Engineer: A binder has to displace water from a mostly helical surface where greasy and charged side chains lie close together. That is the problem on this DUF86 domain-containing protein.

The target sequence is: MEILPKLKQLEENIKILEELKQEMQAEDIAANKRYEWELRYGFFESIQIMIDVSCKVTNHFNLGKPQNYRECIELLARFKYLNKVNTPRYIAMIGLGNLLIHEYTTIDTKKLYNFLNSINDFKNFISEIRENISE

The starting minibinder, 66 residues long, is: GITDDDIRRAILRGLDELRVPRANVTEEAVAAVVRFFRIMVDDYGSEPDELARVYLPSPDFRGQFQ

Here is the predicted structure of the unmutated complex.
Amino acid sequence: MEILPKLKQLEENIKILEELKQEMQAEDIAANKRYEWELRYGFFESIQIMIDVSCKVTNHFNLGKPQNYRECIELLARFKYLNKVNTPRYIAMIGLGNLLIHEYTTIDTKKLYNFLNSINDFKNFISEIRENISE
Amino acid sequence: GITDDDIRRAILRGLDELRVPRANVTEEAVAAVVRFFRIMVDDYGSEPDELARVYLPSPDFRGQFQ
């Protein structure tokens, strides 16, 4: 099972997103298309890794038969691999990924800058998984 | 600002567009989806009708109304 390498990849992505947050304001995204590309892909890839890890952990520990990405996360919360308090936020991040793909033309620079508020959610996800997959 | 009632109305409009049977549109199911939309509005600056258009067709949220 390749959960730990994916968590490391997610940590590296979050470090890059934190560096971007420190370097720029919302106005800088409008002035520099490279910032926009980095943010869009960084958020999308990070969300995809979170989903992939969630479903891999669910499968590895045989926690259930999820029929969608949300159920992977809900099963992890049910079996205490994720904190139940944070679960609605992780499920909302699946929605963020959907916006990036399906409504990308409606995401202005202000909205894209606000997505940086997800950094703490990614950090919590990583910490919870690392703590609870250890034997 | 955007109220929970604004979000609820956007959800109901989206469900109507998807032709979800009214029997499947319970107050409990709508309230559950409002909670997730609230996070997206508050933390990410999302618009309720945009969220409804994107999320309600998704398998991750459609099951609330089946």
């Amino acid at each position: 099972m390749e959960i730990l390498p994916k968590l490391k990849q997610l940590e590296e992505n979050i470090k890059i997103l934190e560096e971007l947050k420190q370097e720029m304001q919302a106005e800088d995204i409008a002035a520099n298309k490279r910032y926009e590309w980095e943010l869009r892909y960084g958020f999308f890839e990070s969300i995809q890794i979170m989903i992939d890890v969630s479903c891999k952990v669910t499968n590895h520990f045989n926690l259930g038969k999820p029929q969608n990405y949300r159920e992977c996360i809900e099963l992890l919360a049910r079996f205490k691999y994720l904190n139940k308090v944070n679960t609605p936020r992780y499920i909302a991040m699946i929605g963020l990924g959907n916006l990036l793909i399906h409504e990308y033309t409606t995401i202005d620079t202000k909205k894209l800058y606000n997505f940086l508020n997800s950094i703490n959610d990614f950090k919590n996800f990583i910490s919870e998984i690392r703590e609870n997959i250890s034997e | 600002g955007i109220t929970d009632d604004d979000i609820r109305r956007a959800i109901l409009r989206g469900l109507d567009e998807l032709r979800v049977p009214r029997a499947n549109v319970t107050e409990e199911a709508v309230a559950a989806v409002v909670r997730f939309f609230r996070i997206m509005v508050d933390d990410y600056g999302s618009e309720p009708d945009e969220l409804a258009r994107v999320y309600l067709p998704s398998p991750d949220f459609r099951g609330q109304f089946q």

Analyst: The structures and binding effects I describe are predictions rather than measurements, and may be mistaken. Mutations are always in the binder.

Engineer: Is D60W, in helix 4, expected to enhance or reduce affinity?

Analyst: It's expected to reduce it, so the start stays. Neither design can be placed reliably on the target, so contacts can't explain why.

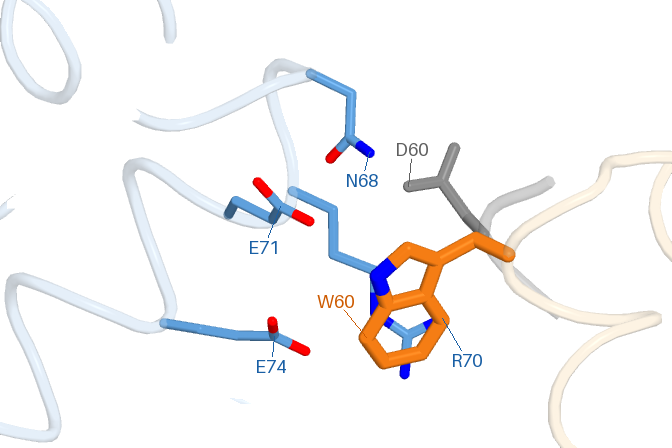
D60W near target N68, R70, E71 and E74, with the old binder laid onto the new pose, the old side chain gray, the new one orange and target residues blue. Throughout, dashed lines are the polar contacts of just the one model drawn; the text goes by what most predictions agree on, which may be fewer bonds.

Engineer: Is the interaction likely to be reinforced by V54T, in helix 3?

Analyst: No, likely left as is. A hydroxyl replaces a methyl, but the binder's placement remains uncertain. Valine stays.

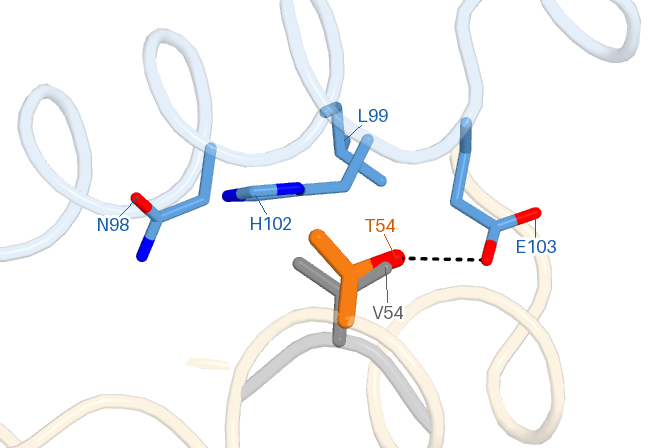
V54T with target N98, L99, H102 and E103.

Engineer: Is predicted binding better after the loop mutation S46F, or not?

Analyst: Far better, in the prediction. The binder now has a credible pose, with F46 against target L99, K111 and F115. The ring plausibly covers a greasy patch that small, polar serine cannot. This mutant becomes the best design so far.

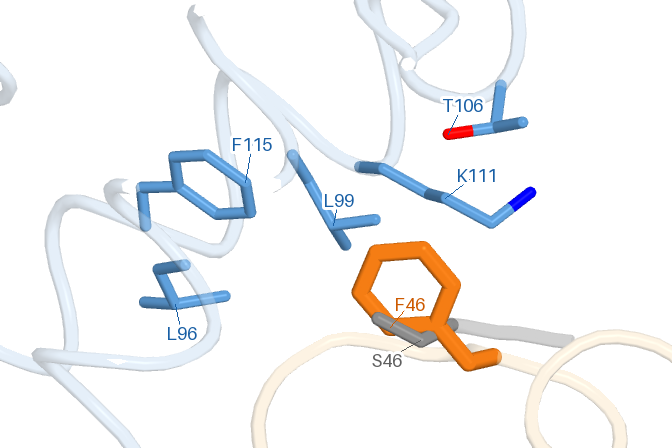
S46F with target L96, L99, K111 and F115.

Engineer: If D43Q were built into its helix 2, would that be expected to bind better still?

Analyst: Probably not; they'd be even. Glutamine keeps the backbone hydrogen bond to target N117 but loses the salt bridge to R89. New contacts, from binder Y44 to target S118 and binder F46 to target L96, may compensate. D43 stays.

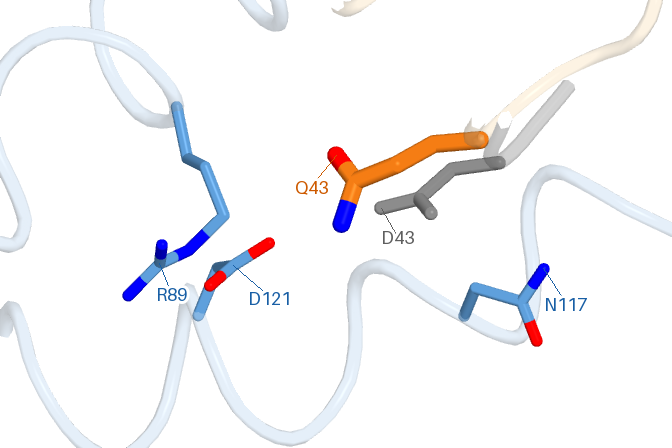
D43Q with target R89, N117 and D121.

Engineer: I'm deciding whether to order D60N. Is it predicted to bind better or worse than the best design so far?

Analyst: Worse; predicted binding drops. Both residues make a backbone hydrogen bond to target R70, so the contacts don't explain it. Losing the negative charge near that arginine may be the cost.

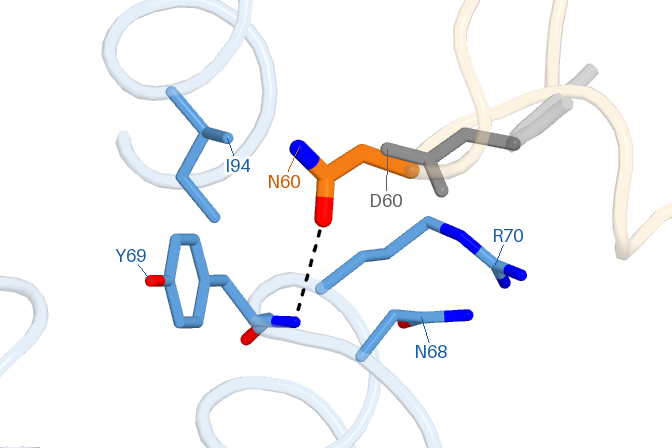
D60N with target N68, Y69, R70 and I94.

Engineer: Is G45T, in the loop, expected to raise or lower affinity?

Analyst: It's expected to lower it. Either residue only grazes target K111 and N114, and the mutant falls short despite new polar contacts from binder R53 and D60. Perhaps the loop needs a backbone shape that glycine adopts more easily.

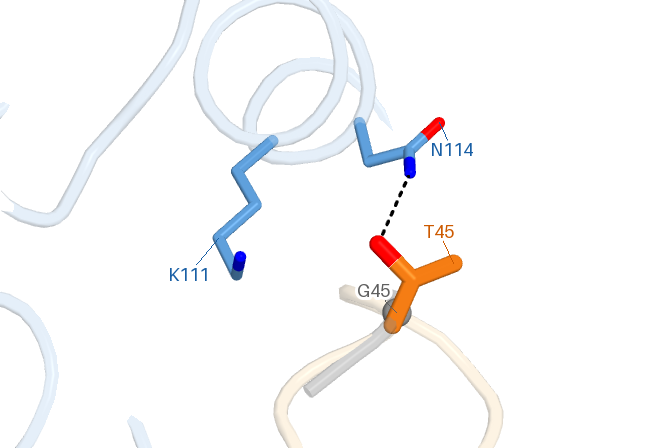
G45T with target K111 and N114.

Engineer: Is Y44N, in helix 2, likely to strengthen the interaction?

Analyst: No, likely to undermine it. Tyrosine rests against target L96, N114 and F115. Asparagine still reaches L96 and F115 and hydrogen-bonds to the N114 backbone, but the binder shifts. I infer that a small amide suits this greasy spot poorly.

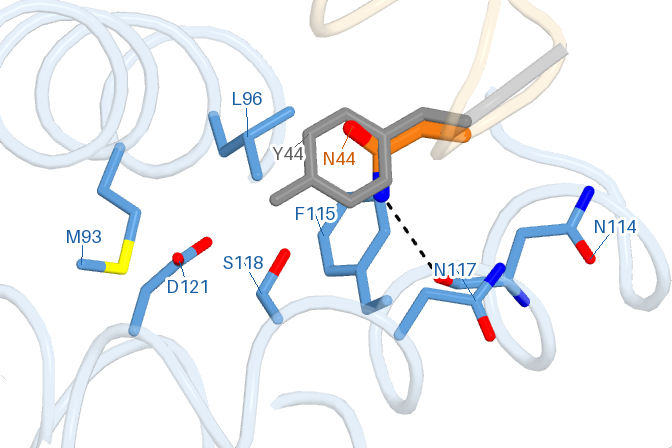
Y44N with target L96, N114 and F115.

Engineer: Is modelled binding better with Y44I, then?

Analyst: Not better; predicted to be unchanged. Isoleucine lies against target K111 and F115, giving up L96 but keeping the backbone hydrogen bond to N114. A ring seems optional here, though Y44 stays.

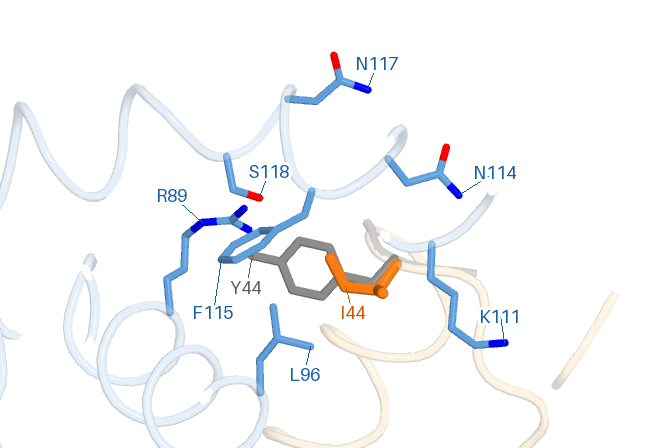
Y44I with target L96, K111, N114 and F115.

Engineer: Assuming Y44Q were built, would it beat the best design so far?

Analyst: Probably not; it would fall short. Glutamine still touches target L96 and F115, and hydrogen-bonds to S118 and the F115 backbone. As with asparagine, such bonds may not repay the cost of stripping water from an amide.

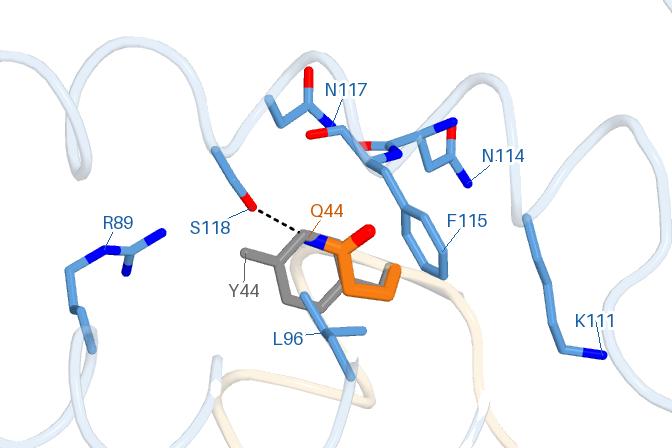
Y44Q with target L96, F115 and S118.

Engineer: If I order F46T, should I expect better or worse binding?

Analyst: Expect worse. Of the ring's partners, target L99, K111 and F115, threonine retains only L99. Its smaller size, its hydroxyl or both could be responsible.

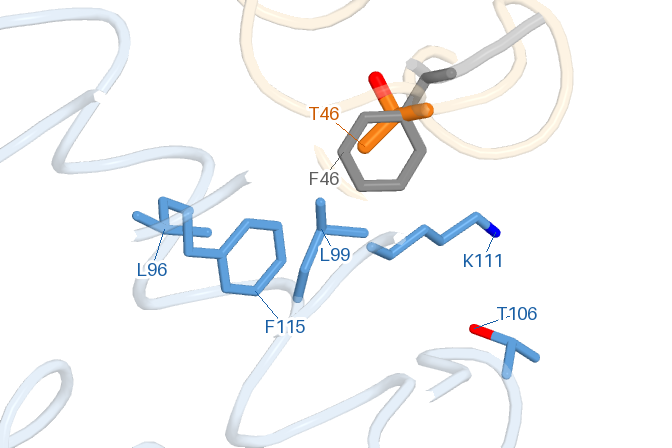
F46T with target L99, K111 and F115.

Engineer: Is F36V, in helix 2, expected to be affinity-enhancing or affinity-reducing?

Analyst: Expected to be strongly enhancing. Phenylalanine sits on target A92 and G95, whereas valine nestles against P88, I91 and A92. Binder F46 also gains target L96, and binder D60 gains a hydrogen bond to the target's Y69 backbone. The smaller side chain may let the helices fit together better. S46F/F36V is now the best design so far.

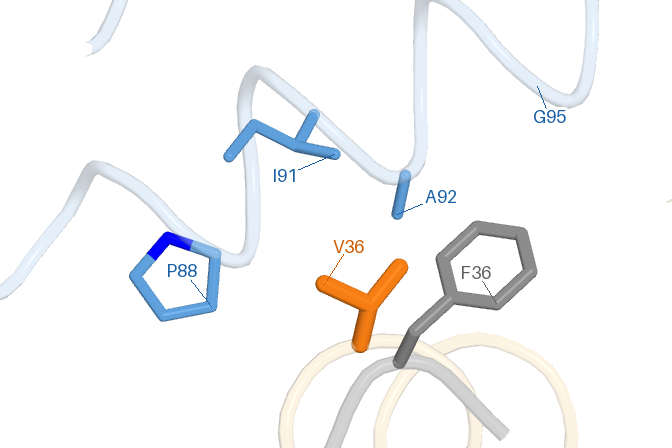
F36V with target P88, I91, A92 and G95.

Engineer: Is that design's interaction likely to be reinforced by Y44F?

Analyst: No, likely left as is. Phenylalanine keeps target L96, F115 and S118, and leans on N114 in place of the backbone hydrogen bond. The hydroxyl looks dispensable, but the mutation isn't kept.

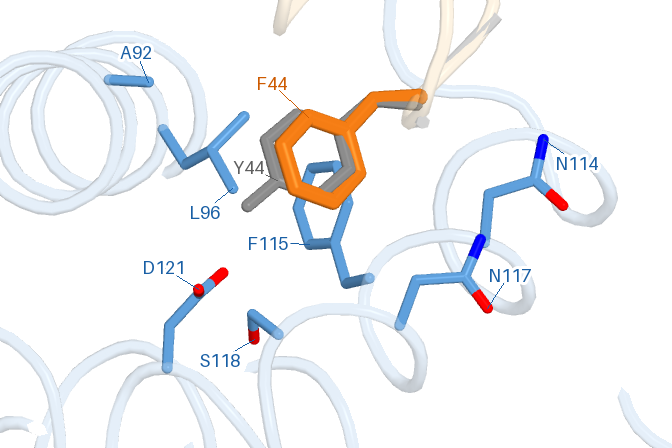
Y44F with target L96, N114, F115 and S118.

Engineer: Does computed binding improve after P59R, in helix 4, or not?

Analyst: It's predicted to be unchanged. Proline only brushes target N68, while arginine makes a backbone hydrogen bond to it. Some packing is lost elsewhere, including binder D60 against target Y69, which may cancel any gain. P59 stays.

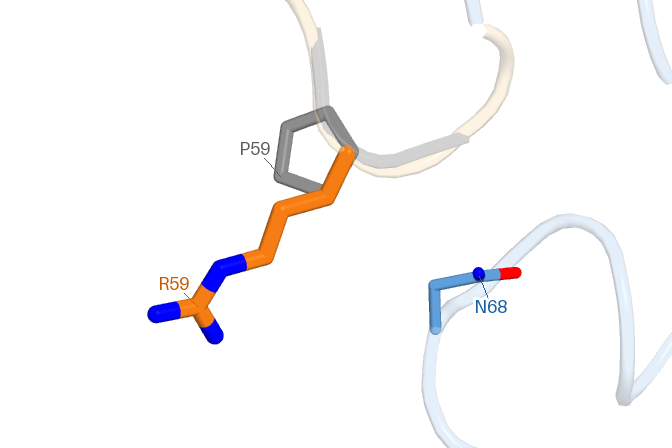
P59R with target N68.

Engineer: Would an F46V mutant be expected to outbind the best design so far?

Analyst: Probably not; they'd be even. The ring touches target L96, L99, K111 and F115, while valine makes no lasting contact, so the tie is hard to explain. A new salt bridge from binder R53 to target E103 might compensate. Unlike F46T, this mutant also carries V36, so the two aren't directly comparable. F46 stays.

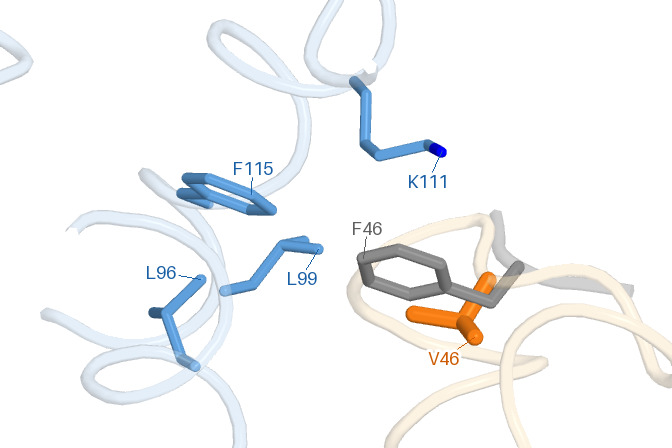
F46V with target L96, L99, K111 and F115.

Engineer: I'm considering ordering Y55L, in helix 3. Is it predicted to bind better or worse?

Analyst: Better; predicted binding improves. Tyrosine touches target G95 and hydrogen-bonds to the backbone of I91 and G95. Leucine instead lies across G95, N98 and L99, and binder F61 now reaches G95 too. Nonpolar fit apparently outweighs those bonds and a lost salt bridge from binder E50 to target K111. The mutation is carried forward.

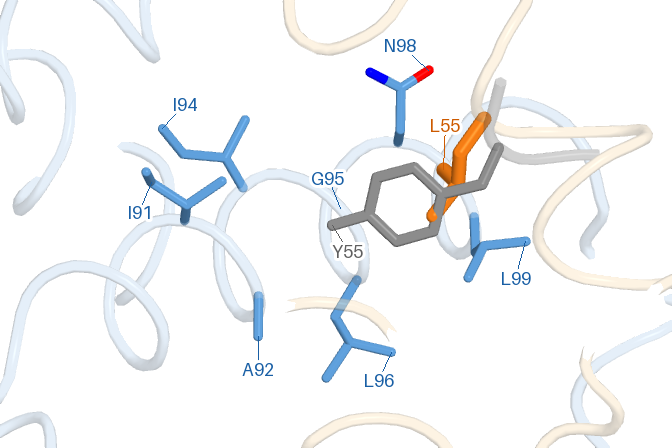
Y55L with target I91, G95, N98 and L99.

Engineer: Is P59K expected to enhance or reduce affinity?

Analyst: Expected to do neither. In this design proline already makes the backbone hydrogen bond to target N68, and lysine keeps it. Binder M40 and F46 lose touch with target L96, at no evident cost. Proline stays.

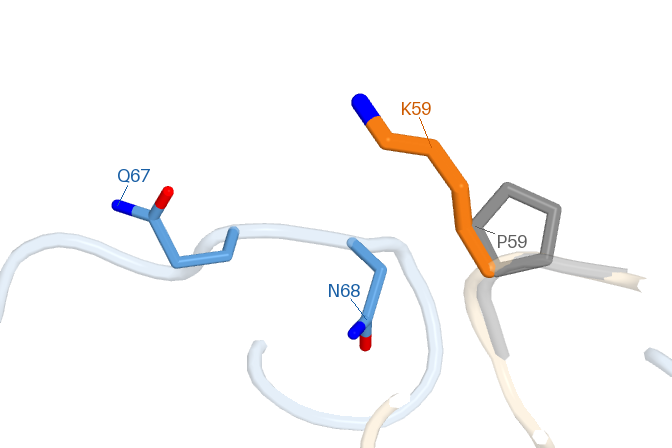
P59K with target Q67 and N68.

Engineer: Which design comes out best overall?

Analyst: F36V/S46F/Y55L, which has a confidently modelled interface and is predicted to bind far better than the start. Its sequence is: GITDDDIRRAILRGLDELRVPRANVTEEAVAAVVRVFRIMVDDYGFEPDELARVLLPSPDFRGQFQ

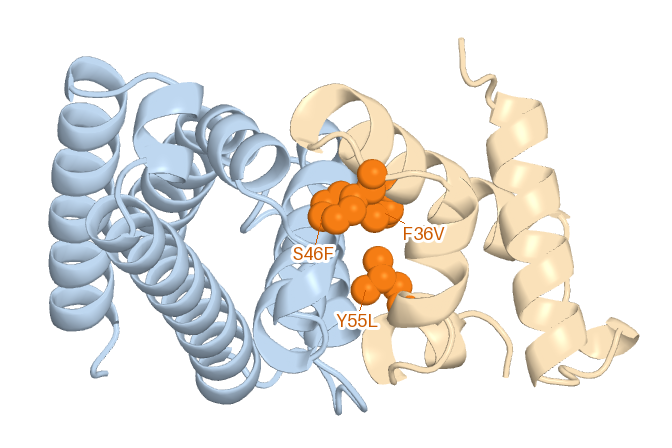
The final complex, with the target pale blue, the binder pale orange and the side chains changed by F36V/S46F/Y55L as orange spheres.

Engineer: So what does this target want from a binder?

Analyst: The predictions favor nonpolar side chains sized to its helical face. That means compact valine at binder position 36, against target P88, I91 and A92, and leucine at 55, over target G95, N98 and L99. At 46 they favor phenylalanine, by target L96, L99 and K111, although valine ties once V36 is present. Position 44, beside target F115, accepts tyrosine, phenylalanine or isoleucine.

Among the other binder positions, they favor keeping glycine at 45 and aspartate at 60, near target R70, while 43, 54 and 59 tolerate the mutations tried. They disfavor amides at 44, small polar residues at 46, and the bulky rings of F36 and Y55. Extra hydrogen bonds or salt bridges alone are no assurance of better predicted binding.